The binder covers a surface rich in arginine and lysine, where strands carrying a few leucines are bordered by loops and a tyrosine near the chain's end. It belongs to a bacterial RelE/ParE family toxin from a type II toxin-antitoxin system.

Target sequence: MYEIKIKPSALKEFKKLSDDIKGQIRSKVEQLREEPRHSGVSKLTGRNDVYRMRAGIYGVLFQVDDDEHIVRILSVRKRNKAYK

Starting 80-residue minibinder: DNSAELDRFVENAVNATDSEIEKLAKAYVKKVAGKLKNEDKGEDFADLLRYVVYEKSGSEELAEFVAEKFMKFYKEYLAQ

Computed backbone of the complex, before any changes:
């Protein structure tokens, strides 16, 4: 199983969320312990072993370290509709 | 390669004015759009750009601006 770690900046982002959204994200993040590269995640071009998954209207960026068996949560942010 | 192109773009963008960033983002979209498949993958990549710019610059404002301009031009690319 992988250990979950969270960067301080991502933790700060996470703590601002409602309890309902925190629960949704936590549930998705717990799935990464057993399979960080399951079909619901997308590998990102431009960085080694960086992935993104979706939890409702939120995106979660994470990095997988297979040598240490660690998943590092890098960012938790709402999908920005202003990209329109 | 993709990592080197991302790093080069980010380095240039964090040292640039707003108008220069727009030009850089437009040119960068042309380099990477073929690898991104669709709008959802473009949004995923824009989130990566925001994260990398923030790590390099320490500026959330700059990071949001760069990601926003990337997505603006990527959507224009997709509409062609």
């Amino acid at each position: 199983m992988y250990e979950i770690k969270i960067k301080p900046s991502a933790l700060k982002e996470f703590k601002k969320l409602s309890d309902d959204i925190k629960g949704q994200i936590r549930s998705k993040v717990e799935q990464l312990r057993e399979e960080p590269r399951h079909s619901g995640v997308s590998k990102l071009t431009g960085r080694n072993d960086v992935y993104r998954m979706r939890a409702g209207i939120y995106g979660v960026l994470f990095q997988v370290d297979d040598d240490e068996h660690i998943v590092r949560i890098l960012s938790v942010r709402k999908r920005n509709k202003a990209y329109k | 390669d993709n990592s080197a192109e991302l790093d080069r773009f980010v380095e240039n963008a964090v040292n640039a004015t707003d108008s220069e960033i727009e030009k850089l983002a437009k040119a960068y979209v042309k380099k990477v759009a073929g690898k991104l498949k669709n709008e959802d993958k473009g949004e995923d990549f824009a989130d990566l750009l925001r994260y990398v710019v923030y790590e390099k610059s320490g500026s959330e404002e700059l990071a949001e601006f760069v990601a926003e301009k990337f997505m603006k031009f990527y959507k224009e690319y997709l509409a062609q």

The binder's helix 3 lies across the strands, helix 1 meets the target's Thr45–Arg47 loop, and helix 4 reaches the target's Arg77 and Tyr83. All structures and binding outcomes here are computed predictions, not measurements. Each mutant makes swaps in the incumbent, the best binder so far.

## Positions 7, 43, 45 and 46

If I introduce Asp7→Phe, Glu43→Lys, Phe45→Thr and Ala46→Gln, does predicted binding go down?

Yes, it drops. In the incumbent, Asp7 and Glu43 form salt bridges with the target's Arg47 and Arg79. Both acids disappear, and lysine may repel Arg79, though the mutant's placement is too uncertain to confirm this.

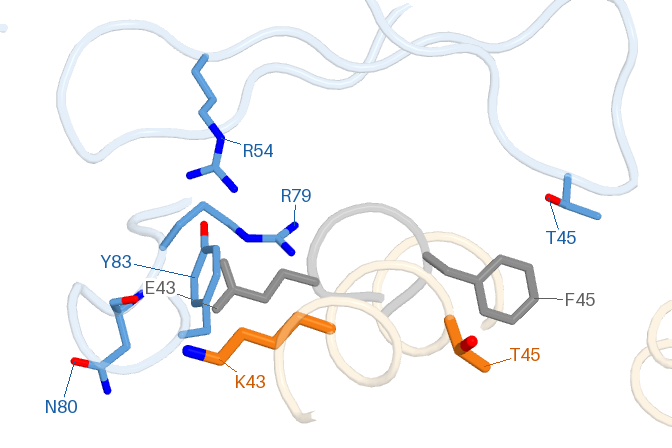
Glu43→Lys and Phe45→Thr near target Thr45, Arg79 and Tyr83, with old side chains gray, new ones orange and target residues blue. Each close-up shows one of several predicted models, with close polar atoms joined by dashes; a bond that most other predictions lack is treated as absent in the text.

## Positions 6, 40, 48 and 50

Is the mutant with Leu6→Tyr, Asp40→Glu, Leu48→Glu and Arg50→Gln predicted to bind more strongly?

No, it is predicted to bind more weakly. No reliable complex emerges, but Leu48 normally rests against target Leu44 and Arg47, and a carboxylate may suit that partly greasy spot poorly.

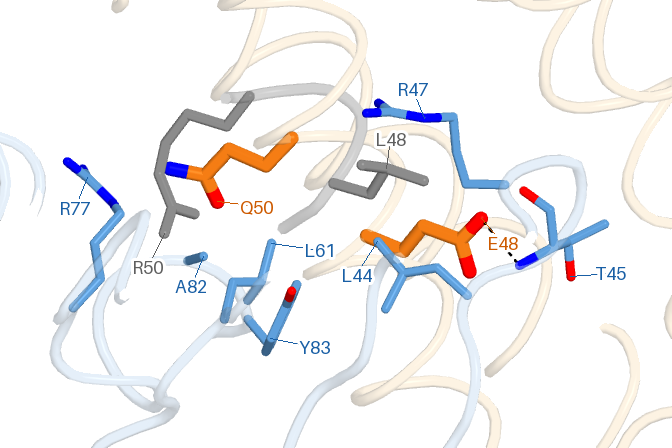
Leu48→Glu and Arg50→Gln with target Leu44, Arg47 and Arg77.

## Positions 3, 40, 46 and 71

How does a mutant carrying Ser3→Asp, Asp40→Tyr, Ala46→Gly and Met71→Arg compare with the incumbent in predicted affinity?

It falls short. Its own contacts are uncertain. Plausible costs are losing Asp40's salt bridge to target Arg79 and the nonpolar support that Ala46 and Met71 give target Tyr83.

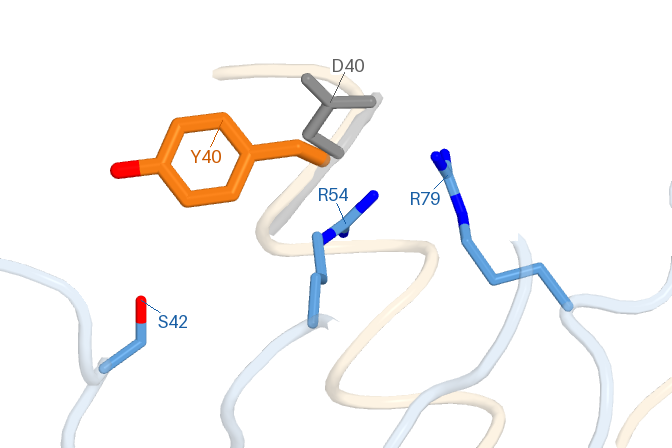
Asp40→Tyr, overlaid on the incumbent's pose, with target Ser42, Arg54 and Arg79.

## Positions 41 and 50

If I make Lys41→Gln and Arg50→Tyr, does modelled binding fall?

No, it holds about steady, and the incumbent stays. Gln41 lacks lysine's hydrogen bond to target Ser42, while Tyr50 keeps the packing against target Arg77 without a like charge. The binder's Ser3 gains a hydrogen bond to target Arg47, so gains and losses may cancel.

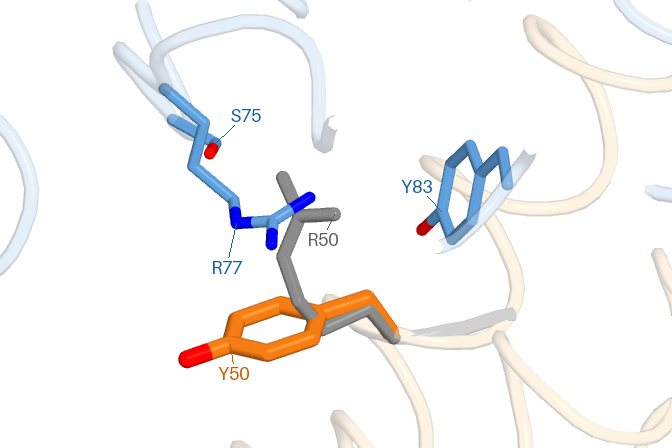
Arg50→Tyr with target Ser75, Arg77 and Tyr83.

## Positions 44, 52, 55 and 64

Are Asp44→Glu, Val52→Thr, Glu55→Arg and Glu64→Lys expected to strengthen binding?

No, predicted binding is far weaker. The mutant cannot be placed reliably, but repulsion is a reasonable suspect: Glu64 pairs with target Arg77, Glu55 lies near target Lys7, and both positions turn positive.

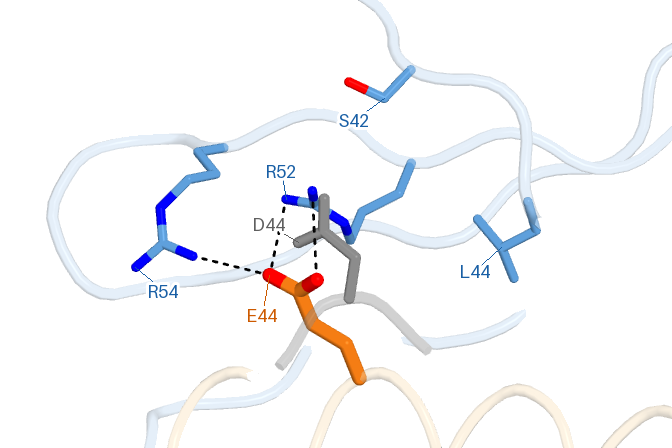
Asp44→Glu with target Leu44, Arg52 and Arg54.

## Positions 40, 51, 67 and 71

Where do Asp40→Met, Tyr51→Phe, Ala67→Ser and Met71→Gln leave computed affinity?

Below the incumbent's. The swaps remove the acid facing target Arg79 and the hydroxyl bonded to target Lys7, and make two neighbours of target Tyr83 polar. Without a trustworthy structure, any of these could be responsible.

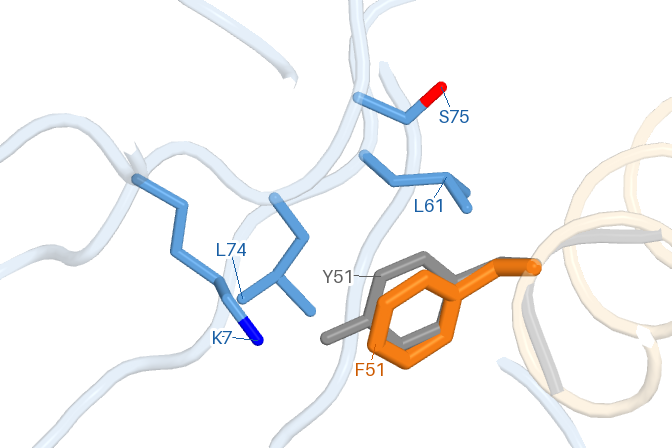
Tyr51→Phe, overlaid on the incumbent's pose, with target Lys7, Leu61 and Leu74.

## Positions 43, 47, 48 and 71

If I try Glu43→Thr, Asp47→Glu, Leu48→Asn and Met71→Val, does predicted binding decline?

Yes, it does. The incumbent's Glu43, Asp47 and Met71 all touch target Tyr83, so that ring's surroundings probably suffer, and asparagine is a polar substitute beside target Leu44. The new arrangement remains unresolved.

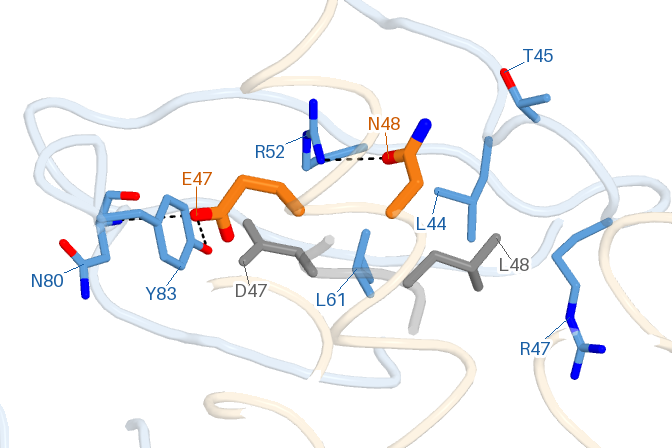
Leu48→Asn and Asp47→Glu with target Leu44, Arg47 and Tyr83.

## Positions 7, 45, 50 and 75

Is a mutant with Asp7→Tyr, Phe45→Glu, Arg50→Asp and Lys75→Glu predicted to hold on more tightly?

No, the prediction is weaker binding. Its geometry is doubtful, but the added acids apparently fail to make up for replacing Asp7's bridge to target Arg47, Phe45's ring against target Thr45 and Lys75's bond to the target's Tyr83 backbone.

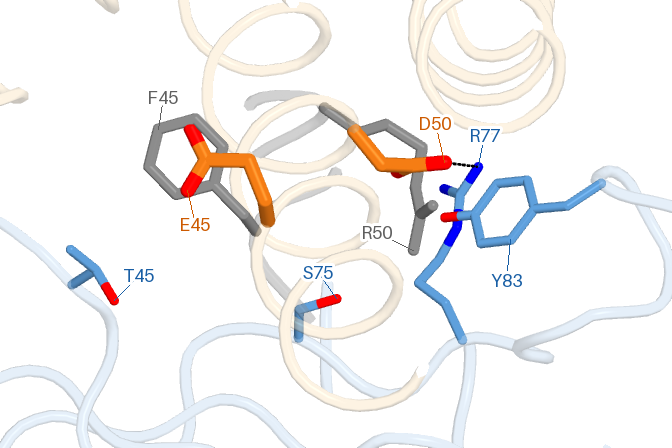
Arg50→Asp and Phe45→Glu with target Thr45 and Arg77.

## Positions 6 and 47

How does Leu6→Tyr with Asp47→Tyr compare in expected affinity?

It trails the incumbent. Leu6 sits against target Gly46 and Arg47, and Asp47 hydrogen-bonds to target Tyr83. A bulky ring might crowd either site, although no dependable model shows where the rings go.

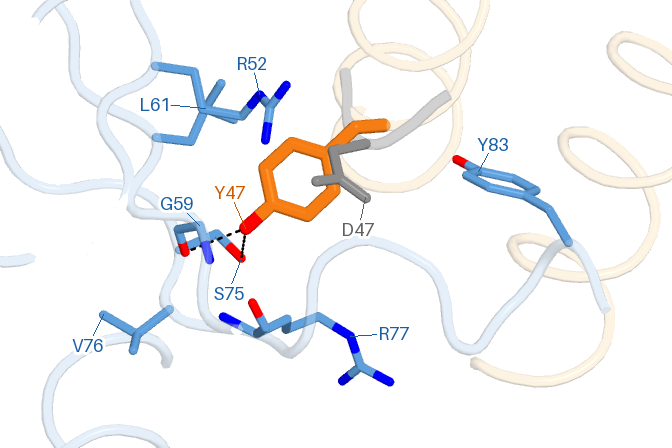
Asp47→Tyr with target Arg52, Ser75 and Tyr83.

## Positions 2 and 6

So if I introduce Asn2→Asp and Leu6→Met, does predicted binding go down?

No, it rises greatly, and this mutant becomes the incumbent. Asp2 only grazes target Thr45, where asparagine packed, while Met6 keeps leucine's contacts with target Gly46 and Arg47. The binder's Ser3 gains hydrogen bonds to Arg47 through both backbone and side chain, and its Lys35 meets Thr45. Flexible methionine may let helix 1 settle against the loop, and aspartate may suit the positive surface, but neither swap is tested alone.

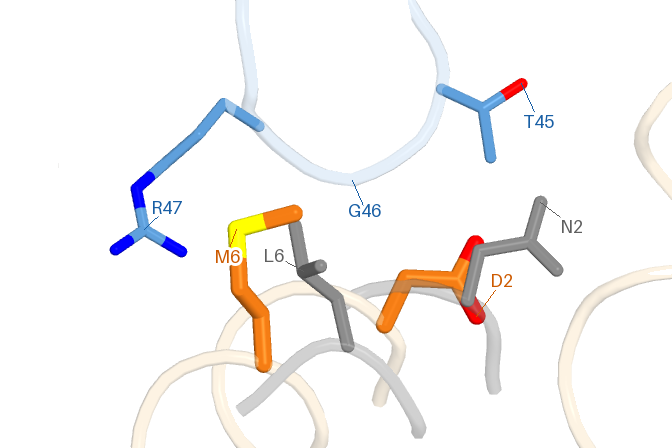
Leu6→Met and Asn2→Asp with target Thr45, Gly46 and Arg47.

## Positions 6 and 44

Are Met6→Pro and Asp44→Gly predicted to tighten binding?

No, modelled binding is far weaker. Gly44 loses aspartate's salt bridges to target Arg52 and Arg79 and most of its packing. Pro6 touches target Gly46 but no longer Arg47, and the binder's Ser3 and Lys35 lose their new contacts. Both substitutes also tend to destabilize helices, which may add to the cost.

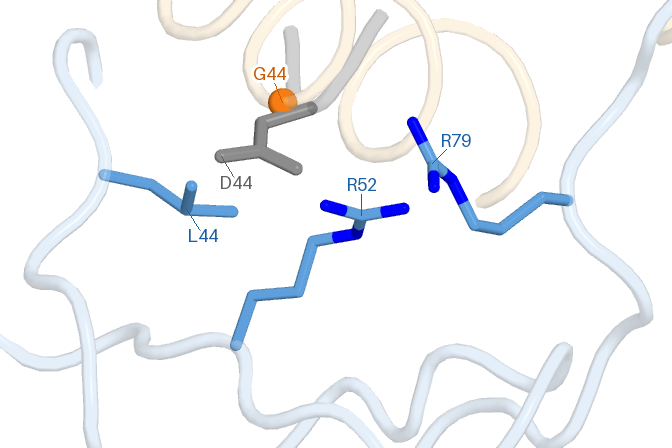
Asp44→Gly with target Leu44, Arg52 and Arg79.

## Positions 48, 50, 55 and 72

How does predicted affinity fare with Leu48→Ile, Arg50→His, Glu55→Ala and Lys72→Leu?

It falls far short of the incumbent's. Ile48 keeps leucine's packing and adds target Val50, while position 72 makes no lasting contact either way. However, the incumbent's salt bridges from Arg50 to target Glu13 and from Glu55 to target Lys7 vanish, as do its Ser3 hydrogen bonds. These losses seem to outweigh a new bridge from Asp47 to target Arg77.

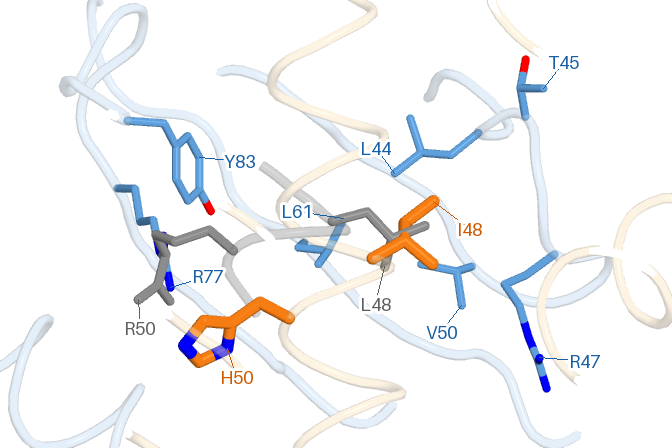
Leu48→Ile and Arg50→His with target Leu44, Val50, Arg77 and Tyr83.

## Positions 46, 52, 54 and 64

If I combine Ala46→Leu, Val52→Pro, Tyr54→Leu and Glu64→Arg, does computed binding drop?

Yes, sharply. With no credible docking to inspect, the causes are inferred: proline may kink helix 3, Arg64 may repel glutamate's partner, target Arg77, and Leu46 may crowd target Tyr83.

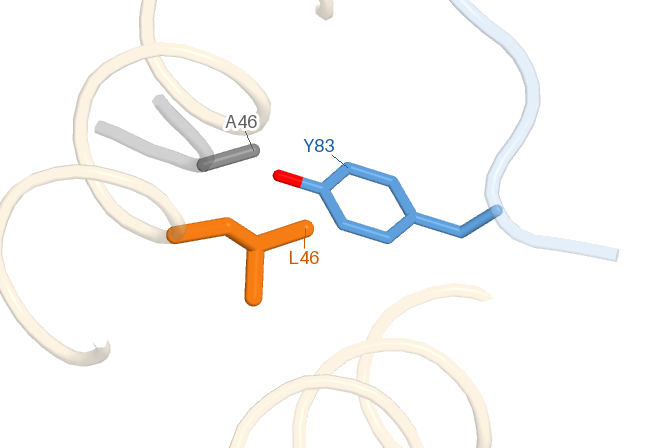
Ala46→Leu with target Tyr83.

## Positions 6, 50, 51 and 52

Is the mutant with Met6→Asn, Arg50→Ile, Tyr51→Arg and Val52→Ile expected to bind more strongly?

No, it is expected to bind far more weakly. Its position is unsettled, but Ile50 cannot form a salt bridge with target Glu13, and Arg51 brings positive charge where a ring lay against target Leu74. Asn6 may also lose methionine's packing.

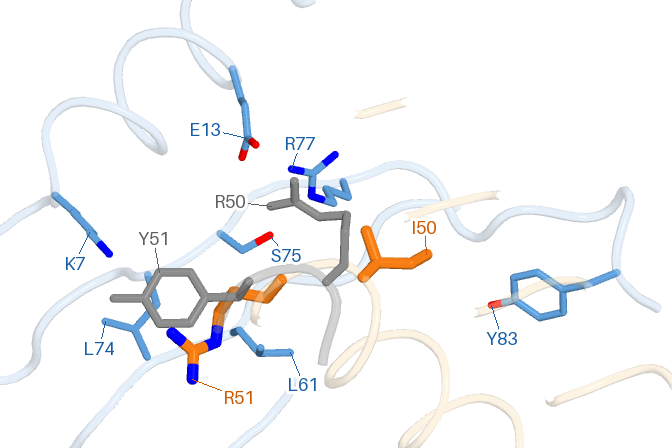
Tyr51→Arg and Arg50→Ile with target Lys7, Glu13, Leu74 and Arg77.

## Positions 6 and 47 again

How does Met6→Phe with Asp47→Glu measure up in modelled affinity?

It lands far below the incumbent. Phe6 still touches target Gly46 and Arg47. Glu47 keeps a bond to target Tyr83 and reaches target Arg52 and Ser75, but lacks aspartate's bridge to target Arg79. The binder's Ser3 hydrogen bonds also disappear, suggesting that larger side chains shift the fit even while making new contacts.

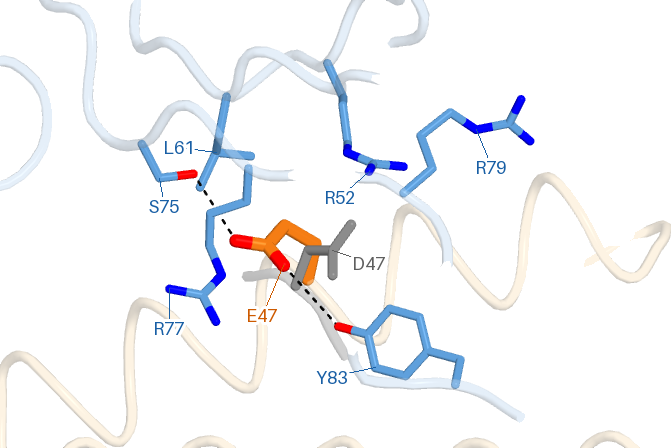
Asp47→Glu with target Arg52, Ser75, Arg79 and Tyr83.

## Positions 3, 5, 32 and 72

If I introduce Ser3→Glu, Glu5→Val, Val32→Met and Lys72→His, does predicted binding go down?

No, it goes up, and all four swaps are kept. Glu3 trades serine's hydrogen bonds to target Arg47 for packing there and bonds to the backbone and side chain of target Asn48. Met32 brushes target Thr45 as Lys35 leaves it, and Asp47 gains packing against target Tyr83. Val5 and His72 have no consistent target contact. Glutamate's longer reach is a plausible explanation, though no mutant isolates it.

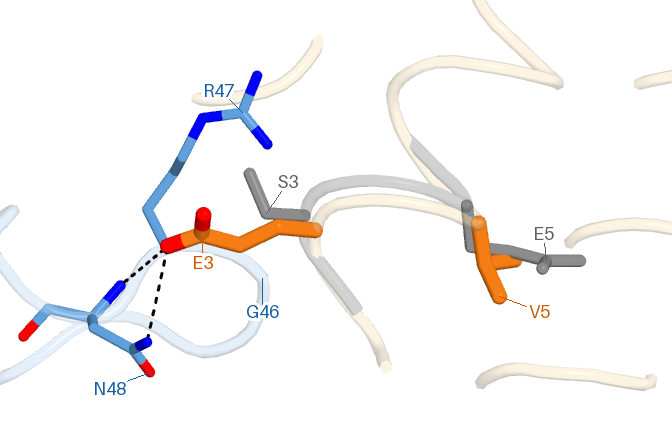
Ser3→Glu and Glu5→Val with target Gly46, Arg47 and Asn48.

## What does this target want?

The best design overall carries Asn2→Asp, Ser3→Glu, Glu5→Val, Leu6→Met, Val32→Met and Lys72→His. It is predicted to bind far better than the start, with a confidently modelled interface.

Its sequence: DDEAVMDRFVENAVNATDSEIEKLAKAYVKKMAGKLKNEDKGEDFADLLRYVVYEKSGSEELAEFVAEKFMHFYKEYLAQ

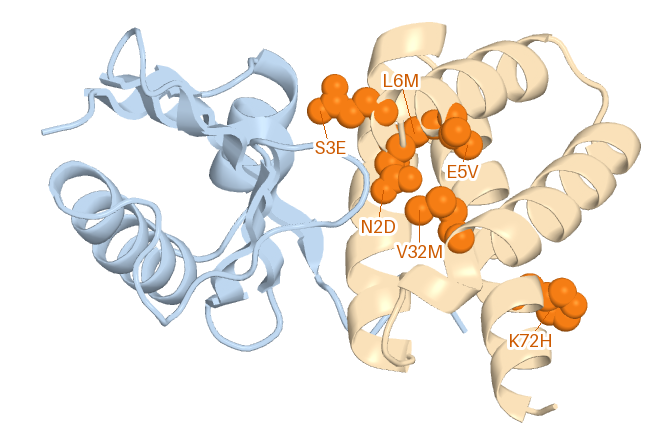
The whole final complex, with the target pale blue, the binder pale orange and side chains that differ from the start as orange spheres.

The predictions favor well-placed acids facing the target's positive charges: Asp7 for Arg47, Glu55 for Lys7, Glu64 for Arg77, and a cluster of Asp40, Glu43, Asp44 and Asp47 for Arg52, Arg54 and Arg79. They also favor nonpolar or aromatic side chains between the charges, with Phe45 on target Thr45, Leu48 on target Leu44 and Tyr51 on target Leu74. The target's Tyr83 rests against the binder's small Ala46 and Ala67 and flexible Met71, with hydrogen bonds from Asp47 and Lys75.

Both predicted gains leave helix 3 intact and include swaps in helix 1, where methionine at 6 and a hydrogen-bonding side chain at 3 appear to suit the target's Gly46–Asn48 loop. Binder positions 41 and 50 tolerate at least glutamine and tyrosine together. Because the swaps come in groups, the cautions are inferences: avoid turning interface acids positive, making the packing residues polar, enlarging Asp47, or putting proline or glycine into the helices.